# Nineteen Rounds at One Nanobody InterfaceThe target is the C-terminal domain of a type II mannose-6-phosphate isomerase from a Gammaproteobacteria bacterium.

Target sequence, numbered sequentially: MLSLSFISLAYHGELILETRVKRPWGYYRVIHTIGKTIKVKELVIEPGKSLSNQRHFKRSEMWYVVKGKCMVNDDILSPLTESYNIPAKTWHRGYNPFNESCHIIEVQHGIECIEEDIEVNNN

Starting nanobody, also numbered sequentially: QVQLVESGGGLVRTGGSLRLSCAASGSNFKILVTKWYRQAPGLQREWIATIVSRGATEYASSVEGRFTGSRENEETVYLYLNNLEPEDTAVYYCEVARRYDFRSYWGQGTQVTVSS

The predicted pose of the binder on its target:
Amino acid sequence: MLSLSFISLAYHGELILETRVKRPWGYYRVIHTIGKTIKVKELVIEPGKSLSNQRHFKRSEMWYVVKGKCMVNDDILSPLTESYNIPAKTWHRGYNPFNESCHIIEVQHGIECIEEDIEVNNN
Amino acid sequence: QVQLVESGGGLVRTGGSLRLSCAASGSNFKILVTKWYRQAPGLQREWIATIVSRGATEYASSVEGRFTGSRENEETVYLYLNNLEPEDTAVYYCEVARRYDFRSYWGQGTQVTVSS
């Protein structure tokens, strides 16, 4: 029988299980998931760095900038802008041409939110 | 081949003004982002301005309020240098990110000399 000590370890393990996934452009981390249909990530894009031009088939994304600034395609995002919606199958590229790190809360939602659901086009 | 050409540098007295130009030549080149840098002799290259296609700009504190960037069209960006001081003497470079491929392109630089 699992006890309160297992629940306590899971609660304290929240701080231990948050790991950054390093990428050439900065890093991301998974903050939370709800089943397979919602995944919340933090993206951090360093100054002068860009994600790949990409699209997803089973999910849409909502981006909310909490620190710094970035661009998605031709649109500028900052903490003062509303969330930016990226529908499934839409080509998009995040890019930080500015001088500070850009911290983004990305909410993925759809049929299935998996990292392997990605098509890349670097032109 | 696509090239970027900086122009508009020259000799100017303290308090004077210049307009620098960063222009793509010879192609249907669409500028997404322009960054301006300068490098004085014996010093490291210093970022001074970022100009994006939809009007957002960002300046280093050393030039804010004196330098103004603007986009002329999809192939040309200007940097207006006002109230110039001898410490602004440097070679000025532009670096552009091209729309759609995001590759970075550099010009050869233009000399700005501010005399007292």

Nobody has measured binding here: the structures and the outcomes alike were computed by a predictive model.

## 1. Y100→G

We began in CDR3 of the binder, at Y100. In the starting design, which was our first reference, this tyrosine only grazed the target's R93 and N123. The edit removed the whole side chain and left glycine.

For the Y100→G variant, binding to the target probably persisted unchanged, so the reference stayed as it was. G100 kept the same slight contact with R93 and N123. The likely reading is that the tyrosine's ring was contributing little in this context.

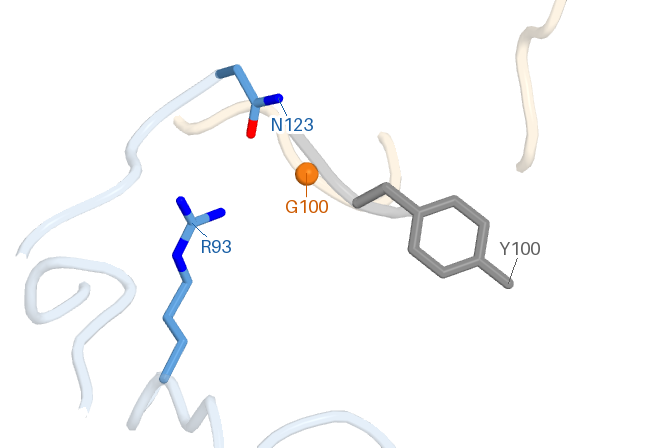
Close-up of Y100→G, with the old side chain in gray, the new residue in orange and the target's R93 and N123 in blue. The close-ups each come from a single predicted structure, whose polar contacts are dashed; some don't hold up in repeat predictions, and the text doesn't count them.

## 2. V52→W with F102→K

Next came two edits at once. V52, in the binder's CDR2, lay against the target's M71, I76 and F98, and became a much larger tryptophan. F102, in CDR3, lay against the target's R93 and Y95, and became a positively charged lysine.

With V52→W and F102→K together, the hold of the binder on the target was predicted to loosen, and neither edit was kept. The model gave no reliable placement for either new side chain, so there were no new contacts to read. One plausible factor is that K102 brought positive charge towards R93, which is also positive, but the pair can't tell us which edit did the harm.

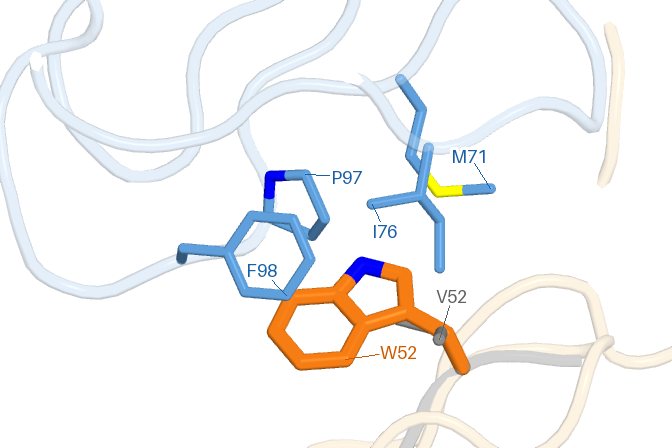
Close-up of V52→W, laid onto the earlier design's pose, with the target's M71, I76, P97 and F98.

## 3. A97→G

A97 sits in CDR3 of the binder, and its small methyl group rested on the target's Y95. The edit to glycine took that methyl away.

Relative to the reference, A97→G was predicted to weaken the association with the target, and alanine stayed. The interface was not modelled confidently enough to list contacts for G97. Losing a small nonpolar contact with Y95 may be part of the story.

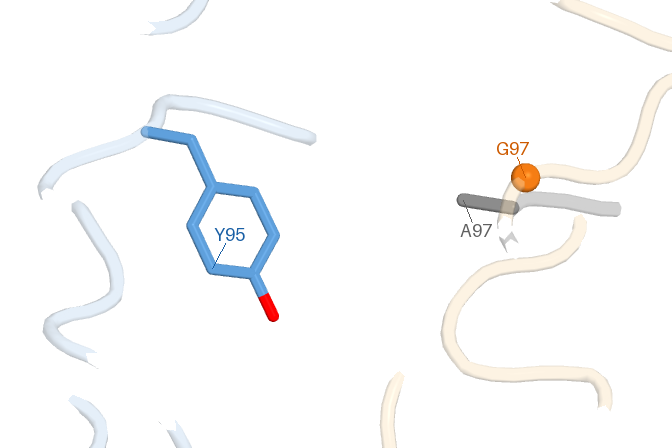
Close-up of A97→G, with the target's Y95.

## 4. F102→W

Back to F102, this time alone. The phenylalanine packed against the target's R93 and Y95. Tryptophan kept the aromatic character but made the side chain larger.

For the F102→W variant, binding to the target probably deteriorated, and phenylalanine remained in the reference. The model did not settle on a trustworthy position for W102. Since the aromatic character was preserved, the extra bulk is the natural suspect.

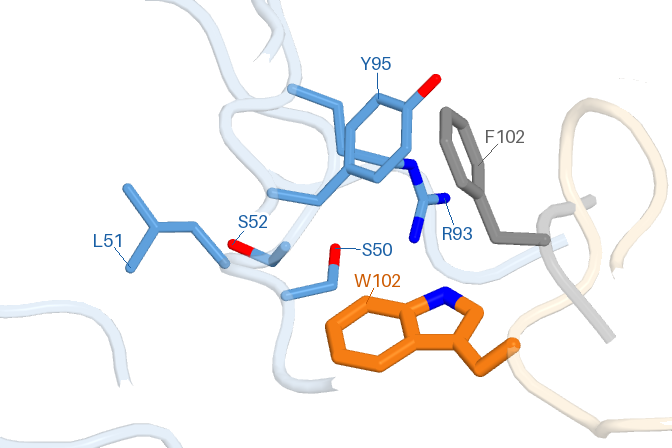
Close-up of F102→W, with the target's S50, L51, S52, R93 and Y95.

## 5. D101→E

The neighbouring CDR3 residue, D101, came only lightly into contact with the target's R93. Glutamate carries the same negative charge on a side chain one carbon longer.

With D101→E, the hold of the binder on the target was predicted to loosen, and the aspartate stayed. No dependable contacts were available for E101. Because the charge didn't change, the added length is the likelier problem, though the contacts themselves don't show why.

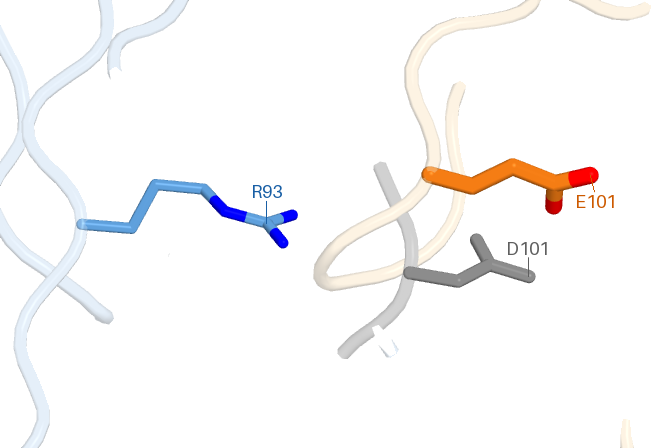
Close-up of D101→E, with the target's R93.

## 6. T50→V

We moved to T50, in CDR2 of the binder, which made only a passing contact with the target's P97. Valine is close to threonine in size, but has a methyl group where threonine has its hydroxyl.

Relative to the reference, T50→V was predicted to strengthen the association with the target, and it was carried forward into a new reference. V50 now packed against the target's F98. A nonpolar side chain probably suits that aromatic neighbour better than one bearing a hydroxyl.

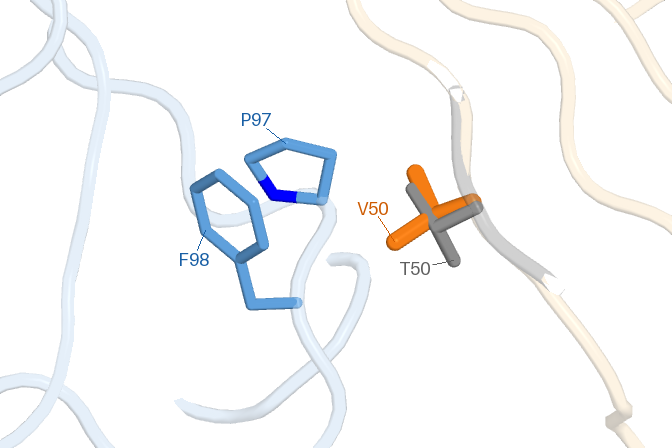
Close-up of T50→V, with the target's P97 and F98.

## 7. V33→T with D101→G

This design again combined two edits. V33, in CDR1 of the binder, packed against the target's Y95 and P97, and became the more polar threonine. D101, in CDR3, lightly touched R93 and N123, and lost its side chain altogether as glycine.

For the V33→T and D101→G variant, binding to the target probably deteriorated, and by a large margin. The reference kept V33 and D101. Neither new residue was placed with confidence. Putting a hydroxyl where a nonpolar side chain had met Y95 and P97 may have cost something, but the two edits were never separated.

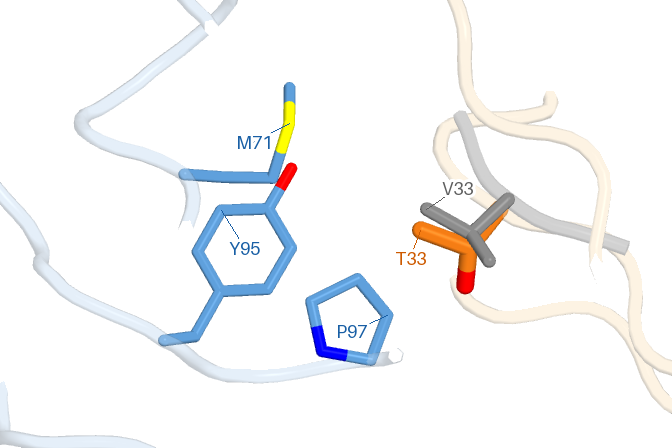
Close-up of V33→T, with the target's M71, Y95 and P97.

## 8. F102→Y

F102 came up once more, still packed against the target's R93 and Y95. Tyrosine keeps the six-membered ring and adds a hydroxyl at its end.

With F102→Y, the hold of the binder on the target was predicted to tighten, and Y102 joined V50 in the reference. The listed contacts were the same two, R93 and Y95, so they don't explain the gain. The added hydroxyl, the only chemical difference, presumably finds this partly polar surroundings agreeable.

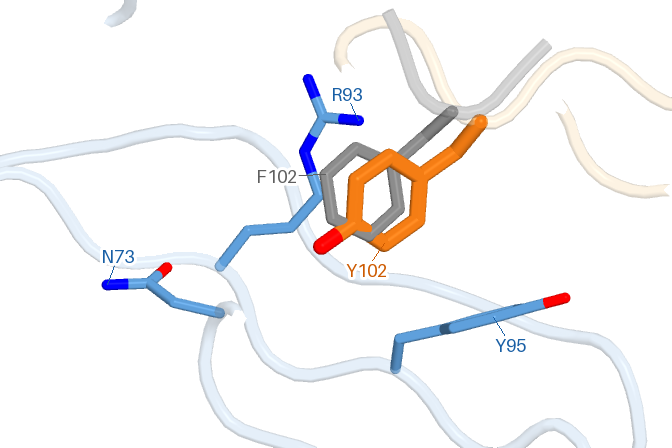
Close-up of F102→Y, with the target's N73, R93 and Y95.

## 9. A97→V

At A97, still resting on the target's Y95, the edit now went the other way in size, from alanine to the larger, equally nonpolar valine.

Relative to the reference, A97→V was predicted to strengthen the association with the target, and it was carried forward. V97 still packed against Y95, and the binder's K35 now packed against the target's P97 as well. Valine probably offers Y95 more nonpolar surface than alanine could.

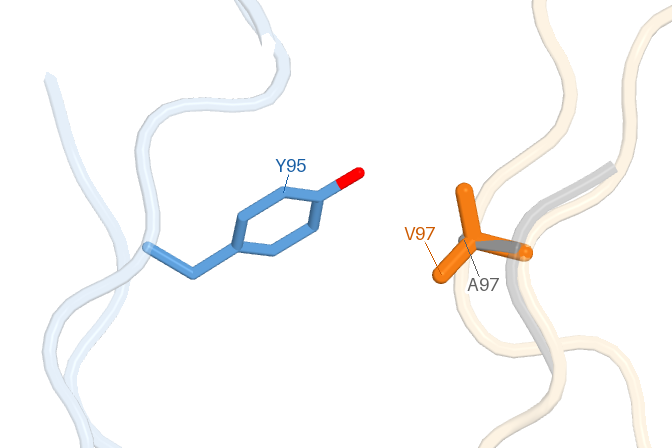
Close-up of A97→V, with the target's Y95.

## 10. Y102→F

With V50 and V97 in place, this design put the original phenylalanine back at position 102. The reference's Y102 packed against the target's R93 and Y95, and the edit removed only its hydroxyl.

For the Y102→F variant, binding to the target probably deteriorated, so tyrosine stayed. F102 kept its contacts with R93 and Y95, but V97 no longer packed against Y95. This agrees with the forward edit: the hydroxyl seems to help, even though its own contacts don't show how.

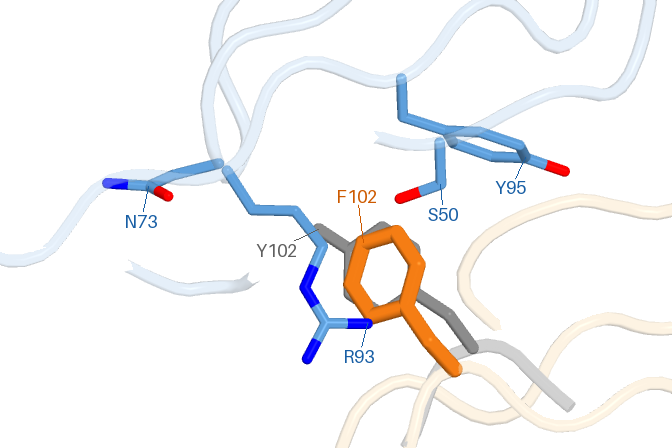
Close-up of Y102→F, with the target's S50, N73, R93 and Y95.

## 11. L32→Y with R99→K

Here L32, in CDR1 of the binder, packed against the target's M71 and Y95, and became tyrosine. R99, in CDR3, formed a salt bridge with the target's D74, and became lysine, keeping its positive charge.

With L32→Y and R99→K together, the hold of the binder on the target was predicted to loosen, and neither was kept. Yet Y32 still packed against M71 and Y95, added N73, and hydrogen-bonded to N73's backbone, while K99 kept the salt bridge with D74. The contacts don't explain the loss, and this pair alone can't assign it.

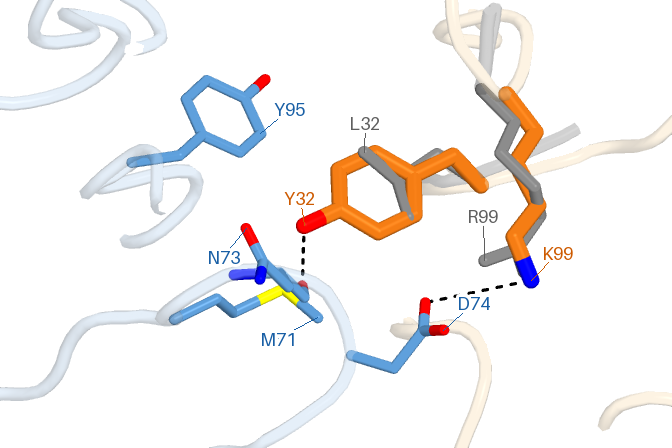
Close-up of L32→Y and R99→K, with the target's M71, N73, D74 and Y95.

## 12. E58→R

E58, in CDR2 of the binder, formed a salt bridge with the target's K69 and packed against F98. Arginine reversed the charge.

Relative to the reference, E58→R was predicted to weaken the association with the target, and glutamate stayed. R58 still packed against F98, but its positive charge now sat close to the positive charge of K69. Replacing attraction with repulsion is a likely reason.

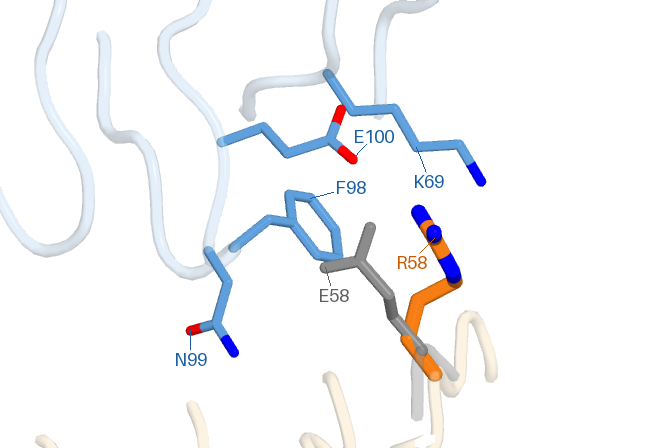
Close-up of E58→R, with the target's K69, F98, N99 and E100.

## 13. S53→T

S53, also in CDR2, had no steady contact with the target. Threonine kept the hydroxyl and added a methyl group.

For the S53→T variant, binding to the target probably persisted unchanged, and serine stayed in the reference. T53 made no steady contact either. Elsewhere, K35 lost its hydrogen bond to the backbone of the target's P97, without a visible penalty in the prediction. A small change at a residue facing no partner would be expected to matter little.

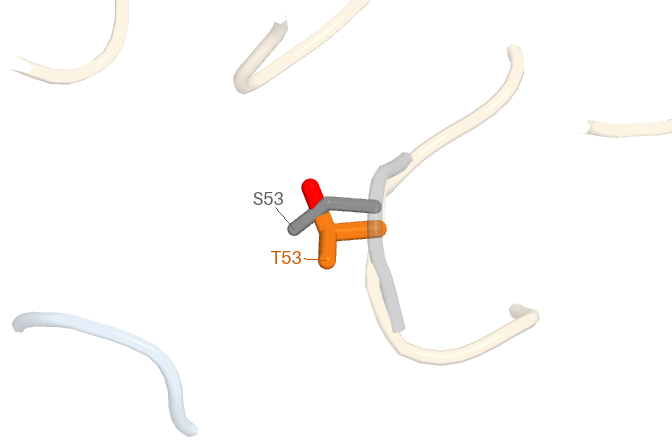
Close-up of S53→T, with no target residue close enough to be drawn.

## 14. K35→V with R99→Y

This design changed two positively charged binder residues. K35, in CDR1, packed against the target's P97 and hydrogen-bonded to its backbone, and became valine. R99, in CDR3, held its salt bridge with D74, and became tyrosine.

With K35→V and R99→Y together, the hold of the binder on the target was predicted to loosen greatly, and both original residues stayed. Neither replacement had a reliable modelled position. Neither valine nor tyrosine can supply the lost positive charge, which is a reasonable explanation, but the shares of the two edits remain unknown.

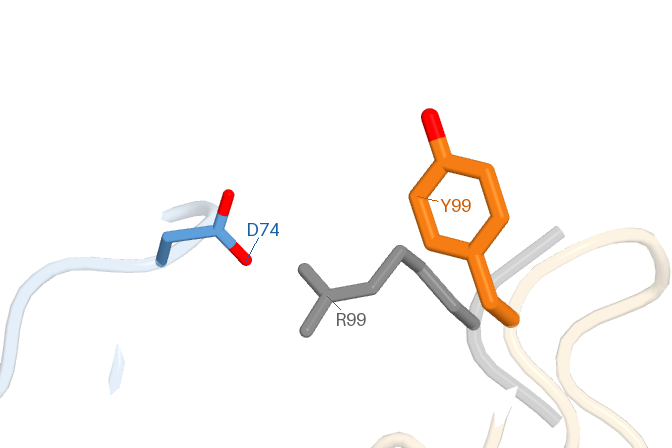
Close-up of R99→Y, laid onto the earlier design's pose, with the target's D74.

## 15. R99→K

Now R99→K was made on its own. The arginine's partner was still the target's D74, and lysine again preserved the positive charge.

Relative to the reference, R99→K was predicted not to alter the association with the target, and arginine stayed. K99 kept the salt bridge with D74, and the binder's R54 gained one with D75. Positive charge seems to be what matters here. It also suggests that the earlier loss with L32→Y came from the tyrosine, or from the combination, rather than from R99→K alone.

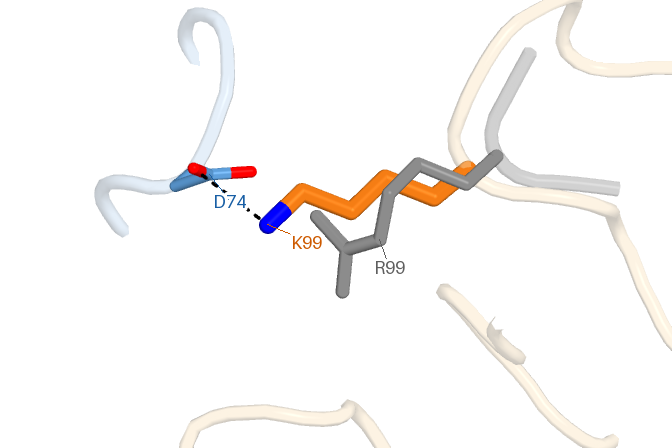
Close-up of R99→K, with the target's D74.

## 16. R54→K with E58→Y

Two CDR2 edits came together. R54 packed against the target's D74, and became lysine. E58, with its salt bridge to K69 and its packing on F98, became tyrosine, which gave up the charge for an aromatic ring.

For the R54→K and E58→Y variant, binding to the target probably improved, and both edits were carried forward. K54 still packed against D74 and added a salt bridge with D75. Y58 packed against K69, I76 and F98. Elsewhere, V33 reached M71 and S53 hydrogen-bonded to D74. The broader nonpolar contact of Y58 may outweigh the lost salt bridge, but the two edits were not tested apart.

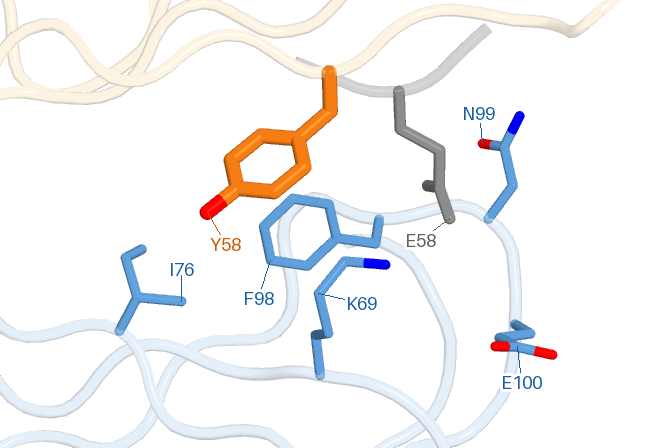
Close-up of E58→Y, with the target's K69, I76, F98, N99 and E100.

## 17. V33→L

V33 in CDR1 now packed against the target's M71, Y95 and P97. Leucine is also nonpolar, but one carbon larger.

With V33→L, the hold of the binder on the target was predicted to loosen, and valine stayed. L33 kept Y95 and P97 but lost M71. V52 lost its packing on M71 and I76, and S53 lost its hydrogen bond to D74. The larger side chain probably disturbed a snug fit.

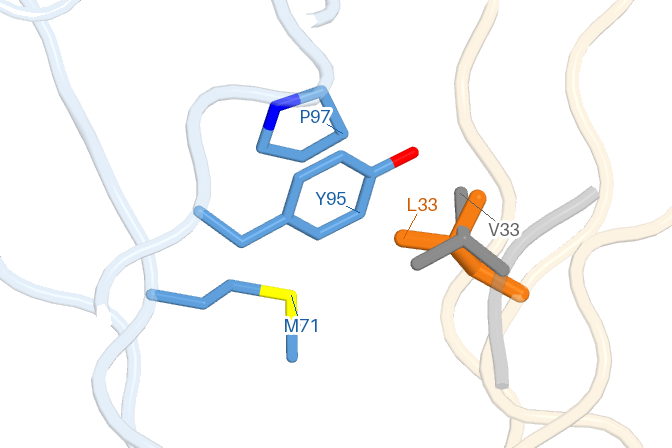
Close-up of V33→L, with the target's M71, Y95 and P97.

## 18. V52→A

V52 in CDR2 packed against the target's M71, I76 and F98. Alanine kept the nonpolar character but trimmed the side chain.

Relative to the reference, V52→A was predicted not to alter the association with the target, and valine stayed. A52 made only a glancing contact with I76. The lost packing would suggest a penalty, so the contacts don't explain this result; neighbouring residues may compensate.

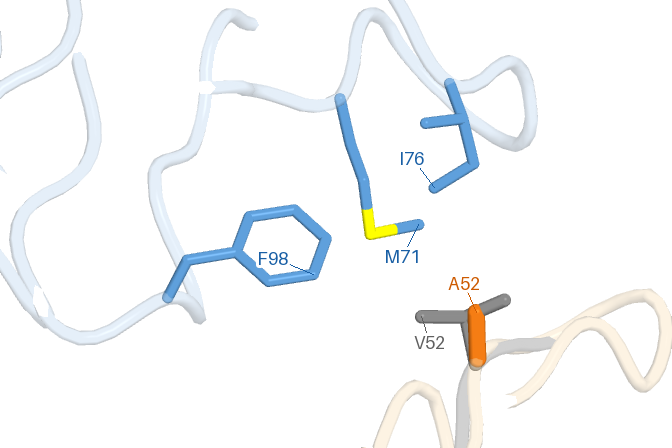
Close-up of V52→A, with the target's M71, I76 and F98.

## 19. Y102→W

Finally, Y102 in CDR3, packed against the target's R93 and Y95, became tryptophan: still aromatic, but bulkier and without the tyrosine's hydroxyl.

For the Y102→W variant, binding to the target probably deteriorated, and by a large margin, so tyrosine stayed. W102 still packed against R93 and Y95, but L32 lost its packing on Y95 and Y100 lost its packing on N123. The larger ring system likely crowded its surroundings, in line with the earlier tryptophan at this position.

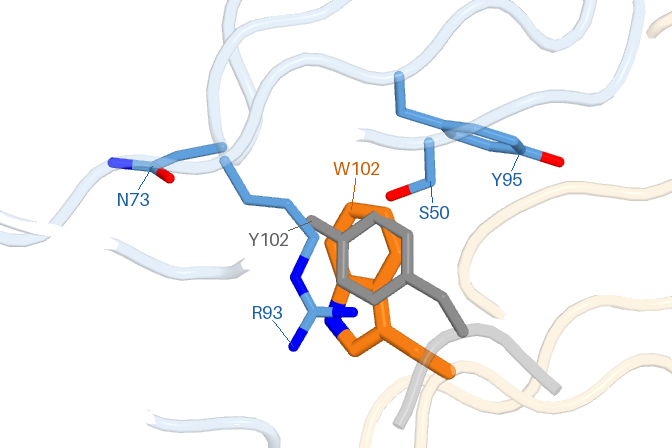
Close-up of Y102→W, with the target's S50, N73, R93 and Y95.

## The design that came through

The best design was the reference set by R54→K with E58→Y. It carried five edits relative to the start: T50→V, R54→K, E58→Y, A97→V and F102→Y. Its binding was predicted to be far better than the starting design's, with a confidently modelled interface.

Final nanobody: QVQLVESGGGLVRTGGSLRLSCAASGSNFKILVTKWYRQAPGLQREWIAVIVSKGATYYASSVEGRFTGSRENEETVYLYLNNLEPEDTAVYYCEVVRRYDYRSYWGQGTQVTVSS

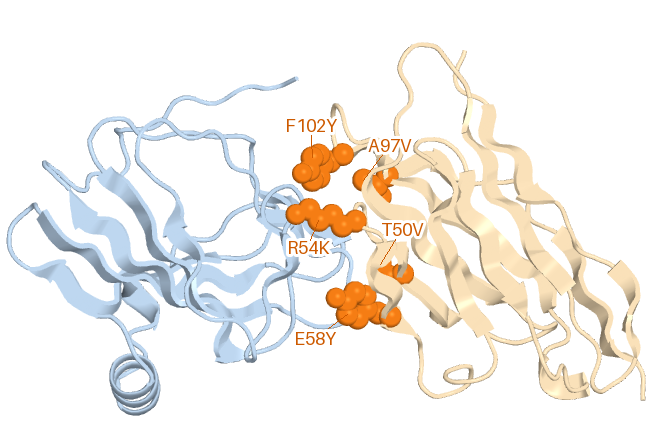
The whole final complex, with the target in pale blue, the binder in pale orange and the side chains that differ from the start as orange spheres.

## What this target wants from a binder

The predictions favor a nonpolar and aromatic centre with positive charge at its edge. Around the target's Y95, they favor valine at binder position 97, where glycine fared worse than alanine and alanine worse than valine. At 102 they favor tyrosine: phenylalanine was weaker, and tryptophan was weaker on both backgrounds tried. Lysine there failed only alongside another edit, so its own effect is unsettled.

In CDR1, V33 looks closely fitted against M71, Y95 and P97. Leucine was worse, and threonine fared badly in a pair. L32 is best left alone, although the case against tyrosine there is indirect.

Near F98, valine at 50 was favored over threonine. At 58, arginine beside K69 is to be avoided, while tyrosine looks promising, with the caution that it arrived together with K54. V52 tolerated trimming to alanine, so its packing may matter less than it appears.

Facing the acidic D74 and D75, the predictions favor positive side chains at 54 and 99. Arginine and lysine were equivalent at 99. Losing the charge there was tried only together with the loss of K35, and that pair did very poorly. D101 is best kept, since even glutamate was worse.

The broader lesson is to match the target's charge and nonpolar surface without adding bulk where the fit is already close, and not to judge an edit by its contacts alone. L32→Y with R99→K kept or gained contacts and was still predicted to be worse, while V52→A lost most of its packing and was predicted to hold as before.